Biochemist: The target is an AMP-binding enzyme C-terminal domain-containing protein from Paenibacillaceae: MGCFDQDGYLYLLDRNKDMIIVNGANVYCSEVEAALSKHPLIVEIAVIGTPLPVEGEEVTAVVVLAPGSKLTIGQLQAFVQDRIAPHKIPTRMEIVESLARTSVGKIDKAAIRRPFWAGRTRMIN

The starting binder is a nanobody, numbered sequentially rather than by an antibody scheme: QVQLQESGGGLVQAGGSLRLSCAVSGITFSSADIYWYRQAPGKQRELVAIILSSGSGYYADSAKGRFTISRDNTKNTVYLQMDNLKPEDTAVYYCNANYGNIDYWGQGTQVTVSS

Predicted complex (target, then binder):
Amino acid sequence: MGCFDQDGYLYLLDRNKDMIIVNGANVYCSEVEAALSKHPLIVEIAVIGTPLPVEGEEVTAVVVLAPGSKLTIGQLQAFVQDRIAPHKIPTRMEIVESLARTSVGKIDKAAIRRPFWAGRTRMIN
Amino acid sequence: QVQLQESGGGLVQAGGSLRLSCAVSGITFSSADIYWYRQAPGKQRELVAIILSSGSGYYADSAKGRFTISRDNTKNTVYLQMDNLKPEDTAVYYCNANYGNIDYWGQGTQVTVSS
């Protein structure tokens, strides 16, 4: 049994763990973030769950890249494929100029997640 | 048509150096970002270094401090200077360009580092 919050899916999760559920398996965002932060072009990263049209959510990497650089989802996946289990590999990437931060300078994942979950509802009995 | 051709591989003793070259034709080289990858037997291809069209270089952790990527736009060539080589650097080295949303790959050059 669970409830939605303003960020959608993660209400049931321990707030200290920051976790995505992909086909019933746990994906800890910090593990994915640690692996991807090793990519030479990635300056900053936040890993979040974003909604799928048919099933739950997918692993999304929201990244700030080195100035003037490009990165495709295929290149990101190839970089991380032997560093983390296949179900943890991001299936979506969003390139942004900056990551939202709290007043104390910490990455604000709730703010980053919000646009992806806008208007989305999960009904759980 | 687009071609990338690697050269400069070979057998070298641990602690030694090699310089790899990637000659590029069929694209506007001055606008291209060029990547070096490597693949050891039985392993997945892994990123080594990147040089942007601006000339800015970026390195995977395995390459930092030992490898230097550079480009010469007059020769349409990217170089990978590899110093202090280790047996774990043994691999086929490939250059790659993403241009017009298409990935182009070279045939690779073998680097073998003996202990």

Where does it sit?

Structural biologist: On a patch of loops and helix. In CDR2, binder I50, L52 and Y58 cover target P40, L41, A66 and S69. In the framework, L47 rests on target P40 and F79, Q44 hydrogen-bonds to target Q81, and D61 forms a salt bridge with target K38. All structures and outcomes here are computed predictions, untested by experiment.

Biochemist: The first step edits the binder with Y59R in CDR2 and D103K in CDR3, where the old residues graze target P40 and Q75, respectively. Is that predicted to strengthen or weaken binding?

Structural biologist: To weaken it greatly, leaving no reliable pose. Both edits add positive charge, but such faint contacts don't explain the loss.

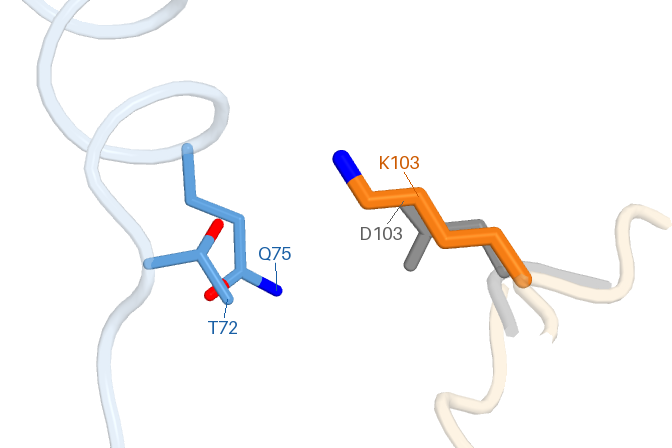
D103K near target T72 and Q75, with the old side chain gray, the new one orange and the target's residues blue. Throughout, dashed lines are the polar contacts of just the one model drawn; some don't hold up in repeat predictions, and the text doesn't count them.

Biochemist: Take Y35F with L52R. Y35, in CDR1, brushes target L41, K70 and Q75, while L52 lies against target S69. Does this damage predicted binding?

Structural biologist: It does, severely, and the placement becomes uncertain. The missing hydroxyl or the long, charged arginine could be responsible.

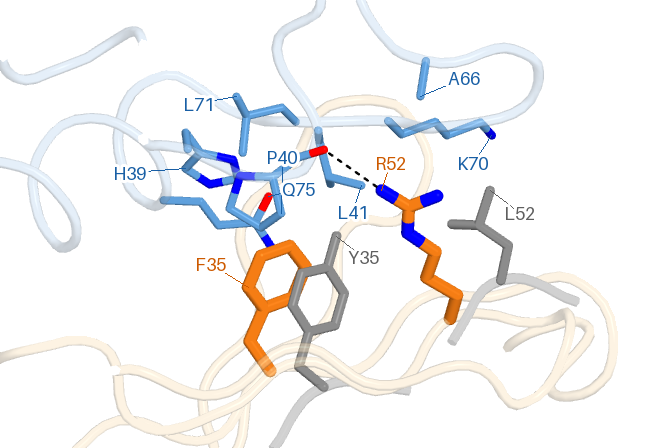
L52R and Y35F near target L41, K70 and Q75.

Biochemist: D33E in CDR1 and N101D in CDR3 replace residues with no steady target contact. Is the modelled binding tighter or looser?

Structural biologist: Tighter, so this becomes the parent, the design that further edits build on. E33 packs against target S69 and K70 and hydrogen-bonds to the K70 backbone, while D101 has no steady partner. Glutamate's extra methylene probably supplies the reach, though the pair doesn't isolate it.

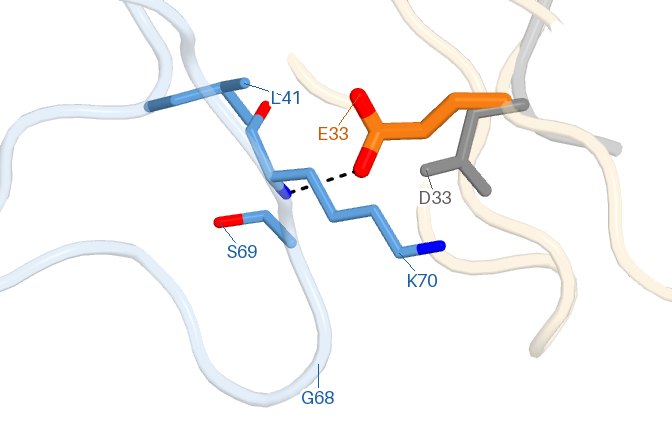
D33E beside target G68, S69 and K70.

Biochemist: E33M replaces that glutamate at target S69 and K70, and L52E replaces the leucine on target S69. What's the verdict?

Structural biologist: Unfavourable, with far weaker predicted binding and no dependable pose. Methionine is a poor substitute in a hydrogen bond, and glutamate at 52 may be costly to strip of water.

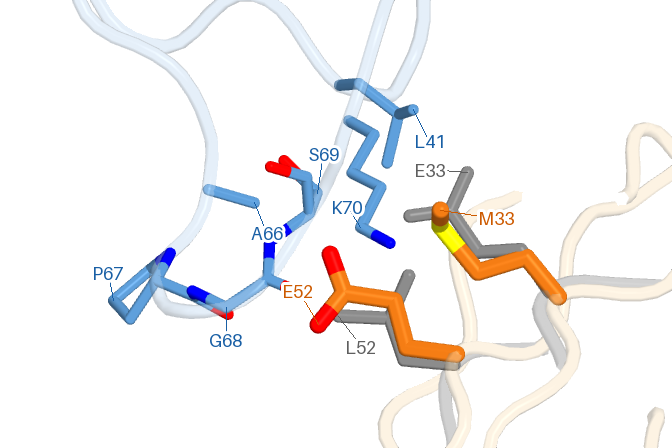
E33M and L52E along target A66 to K70.

Biochemist: Consider L52I with Y58K. L52 touches target S69, and Y58 covers target P40, L41 and A66. Stronger binder, weaker binder or no change?

Structural biologist: A much weaker binder, by prediction, with no clear docking position. Those target residues are nonpolar and probably suit a broad ring better than a flexible, charged lysine. Isoleucine's branching may also matter.

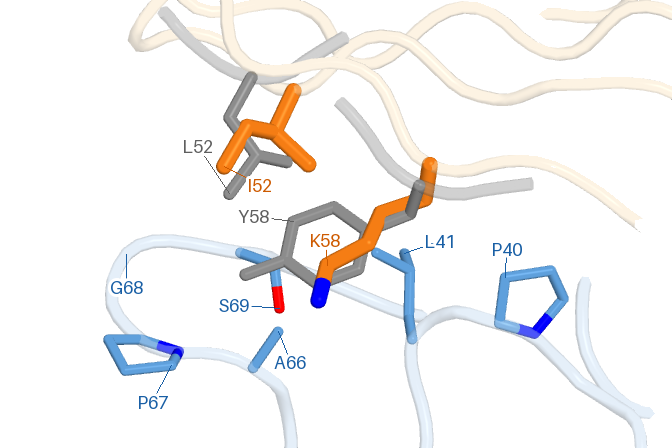
Y58K and L52I near target P40, L41, A66 and S69.

Biochemist: E33D shortens the side chain reaching target S69 and K70, and I50L reshapes the one on target L41. Does that strengthen the hold?

Structural biologist: No, computed binding gets much weaker, and the pose is unresolved. The starting design docks with D33, so I suspect leucine fits poorly at 50, on top of any lost hydrogen bond.

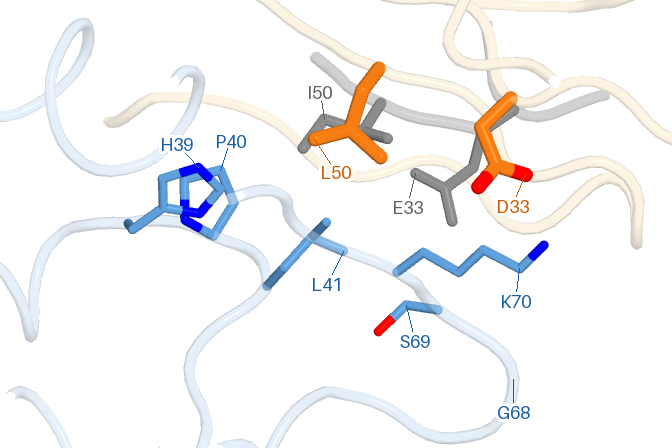
E33D and I50L near target L41, S69 and K70.

Biochemist: L52Y enlarges the residue on target S69, while Y58G removes the ring over target P40, L41 and A66. Is binding predicted to strengthen or weaken?

Structural biologist: To weaken sharply, without a trustworthy pose. Glycine has no side chain to cover that patch, and a ring at 52 apparently can't compensate.

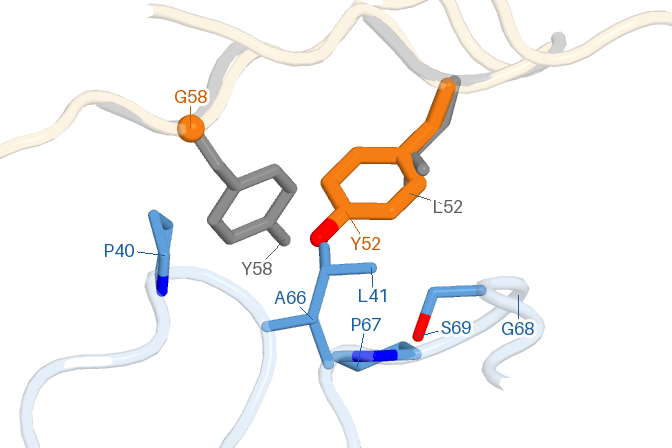
L52Y and Y58G near target P40, L41, A66 and S69.

Biochemist: Y59N and D103E alter the light contacts with target P40 and Q75. Do they damage binding?

Structural biologist: They do; predicted binding suffers badly, and no placement is convincing. The contacts offer little explanation, although Y59 might help support CDR2.

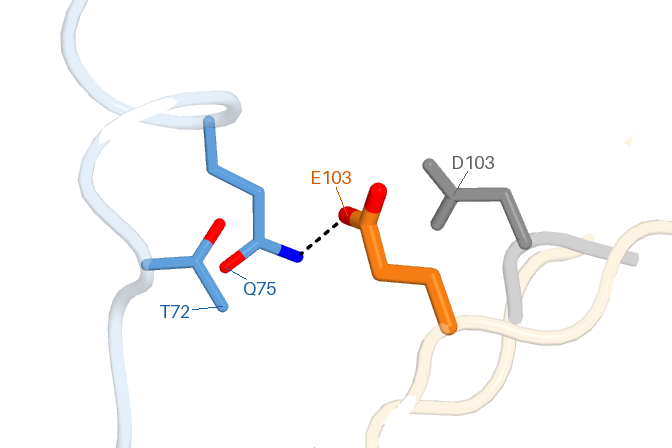
D103E beside target T72 and Q75.

Biochemist: L52A trims the side chain on target S69, and Y59F takes the hydroxyl off the ring near target P40. Tighter or looser than the parent?

Structural biologist: Far looser in the model, with no settled pose. Alanine may be too short to reach the target loop, but Y59F could contribute.

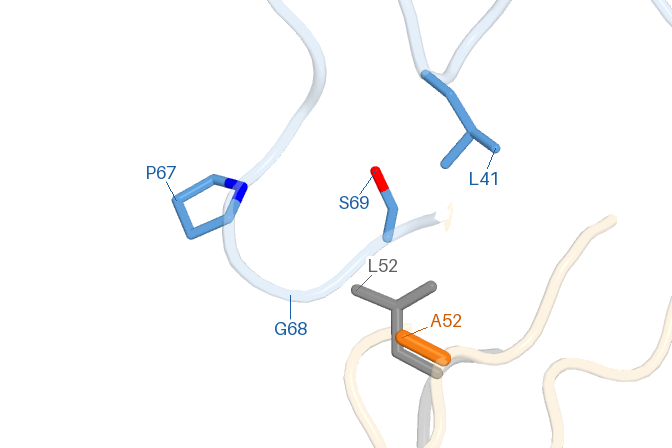
L52A near target L41 and S69.

Biochemist: N98L and D103G change CDR3 residues that both skim target Q75. What's the verdict?

Structural biologist: Neutral. Predicted binding is about the same, so the parent stays. L98 packs against target K70 and T72, and binder Y35 gains a hydrogen bond to target Q75, but G103 has no steady contact. Glycine's flexibility may offset the gains.

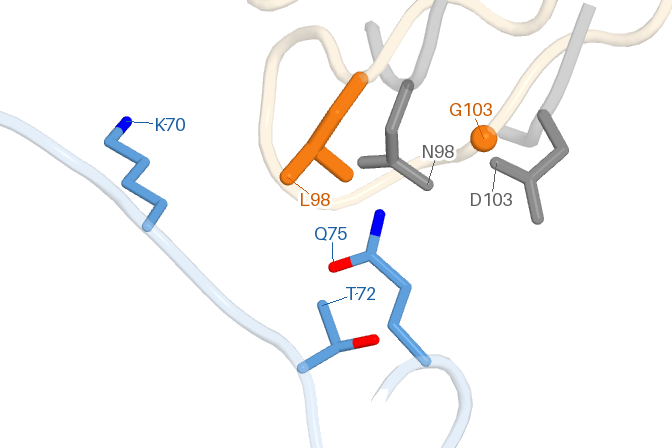
N98L and D103G near target K70, T72 and Q75.

Biochemist: L52R and Y59K put positive charges where the parent meets target S69 and grazes target P40. Stronger, weaker or no change?

Structural biologist: Predicted to be much weaker, and the binder can't be placed reliably. Repulsion from nearby target K70 is conceivable, but uncharged replacements at 52 also appear in poor variants, so lost fit seems likelier.

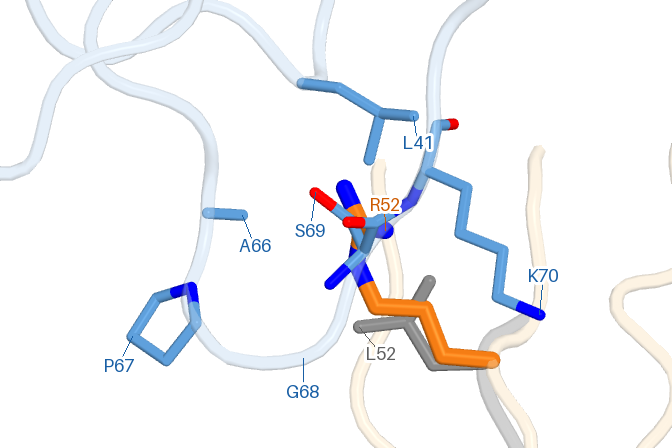
L52R near target L41, S69 and K70.

Biochemist: L52N puts an amide at the contact with target S69, and Y58M replaces the ring on target P40, L41 and A66. Does the hold strengthen?

Structural biologist: No, expected binding drops steeply, with no credible pose. Methionine is nonpolar but lacks a flat face, and asparagine is more polar than leucine, so either may spoil the packing.

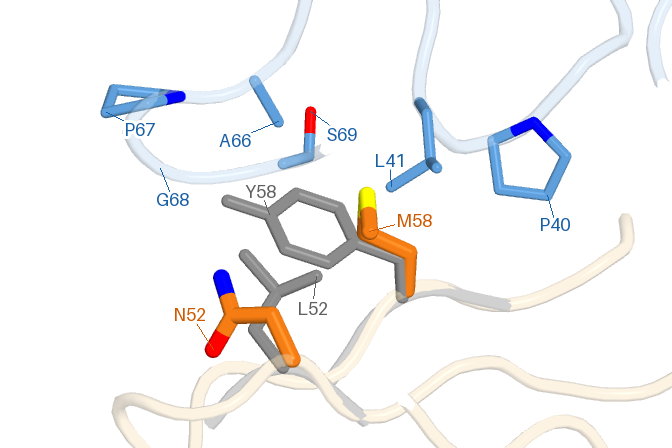
Y58M and L52N near target P40, L41, A66 and S69.

Biochemist: I50E and L52M change the residues against target L41 and S69, respectively. Is that predicted to strengthen or weaken binding?

Structural biologist: To weaken it greatly, leaving the interface undefined. Burying a carboxylate against target L41 is probably costly, though methionine's share can't be separated.

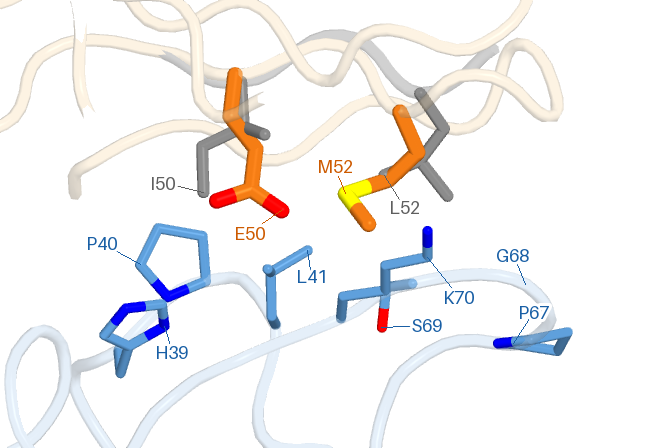
L52M and I50E near target P40, L41 and S69.

Biochemist: N98G and D103V replace the CDR3 residues lightly touching target Q75. Do they damage binding?

Structural biologist: They don't; predicted binding improves greatly, and this becomes the parent. V103 packs against target G74 and Q75, while G98 still only grazes that glutamine. Elsewhere, binder Q44 hydrogen-bonds to the backbone of target D82, the backbone of binder R45 bonds to target R83, and binder L52 reaches target L41.

Valine's compact, nonpolar shape may suit the helix surface at target G74 better than a charged side chain or none, and G98 may let the nanobody settle closer. Neither edit can take the credit alone.

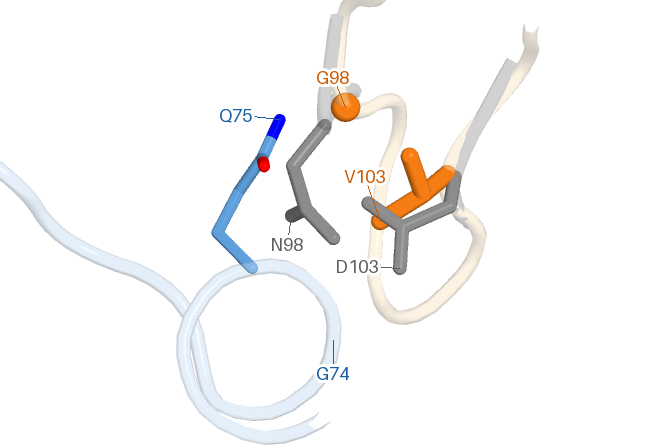
D103V and N98G beside target G74 and Q75.

Biochemist: In this parent, E33 holds target S69 and K70, and Y35 rests on target Q75. Is E33P with Y35F tighter or looser?

Structural biologist: Much looser, as computed, with no reliable placement. Proline can't reproduce glutamate's hydrogen bond and may distort CDR1, and losing the hydroxyl could add to that.

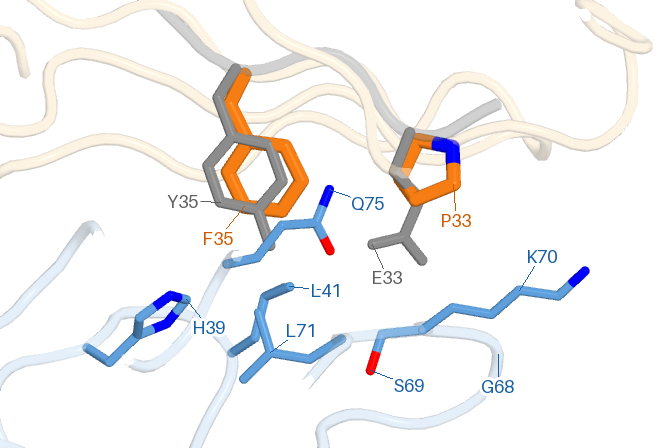
Y35F and E33P near target S69, K70 and Q75.

Biochemist: Now pair Y35F with Y58W, changing the ring on target Q75 and the one on target P40, L41 and A66. What's the verdict?

Structural biologist: Unfavourable, with far weaker predicted binding, though it still docks. F35 meets target L41, L71 and Q75, and binder W105 gains target A78, but W58 keeps only target P40. Binder I50 loses target P40, binder L52 loses target L41, and binder R45 loses its bond to target R83. The bulkier indole may push CDR2 away, although F35 could also shift the fit.

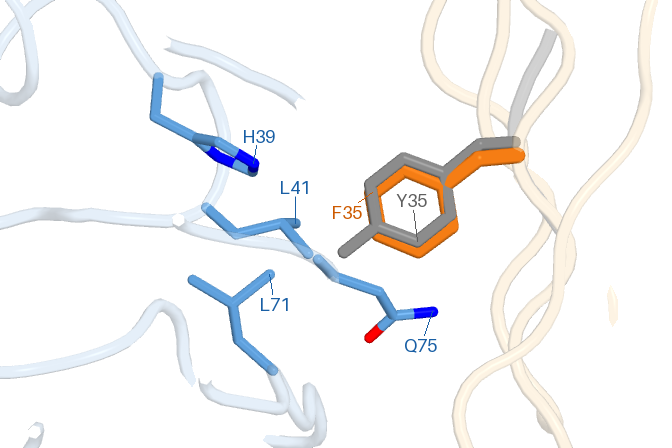
Y35F near target L41, L71 and Q75.

Biochemist: Take Y35R with L52I, where Y35 lies on target Q75 and L52 spans target L41 and S69. Stronger, weaker or no change?

Structural biologist: Much weaker in the prediction, with no convincing pose. Arginine may bring charge into a partly buried spot, and isoleucine, branching nearer the backbone, may not span the same gap.

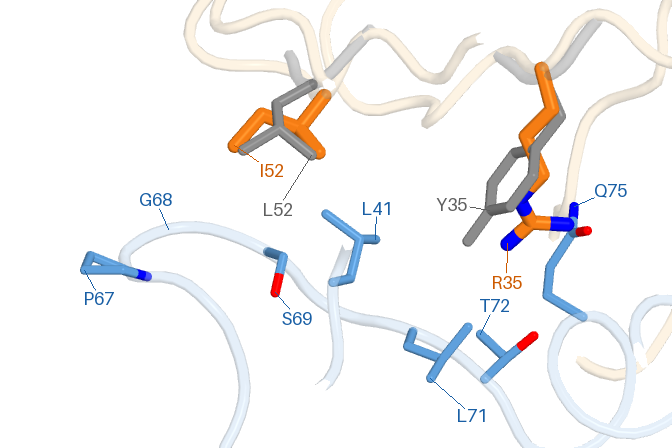
Y35R and L52I near target L41, S69 and Q75.

Biochemist: Which design comes out best overall?

Structural biologist: The one carrying D33E, N98G, N101D and D103V, predicted to bind far better than the start, with a confidently modelled interface: QVQLQESGGGLVQAGGSLRLSCAVSGITFSSAEIYWYRQAPGKQRELVAIILSSGSGYYADSAKGRFTISRDNTKNTVYLQMDNLKPEDTAVYYCNAGYGDIVYWGQGTQVTVSS

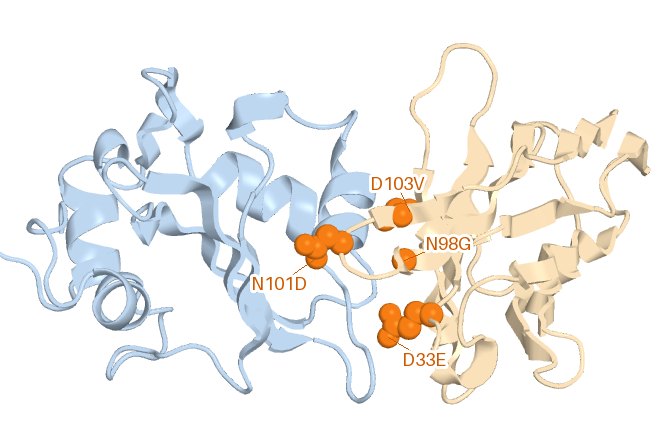
The final complex, with the target pale blue, the binder pale orange and side chains that differ from the start as orange spheres.

Biochemist: So what does this target want from a binder?

Structural biologist: The predictions favour close nonpolar packing around target P40, L41 and A66, supplied by binder I50, L52 and Y58, with binder Y37 and L47 on target F79. At binder 33 they favour glutamate, long enough to reach the backbone of target K70.

Along the target helix, they favour compact, nonpolar V103 paired with G98 in the binder. Binder Y35 packs against target Q75, binder N96 hydrogen-bonds to it, and binder D101 now rests on target I73. Framework Q44 and R45 add hydrogen bonds to target D82 and R83.

They disfavour variants that charge or reshape the CDR2 patch, or replace binder Y35 or Y59, even conservatively. Since every step pairs edits, each single-position preference remains an inference.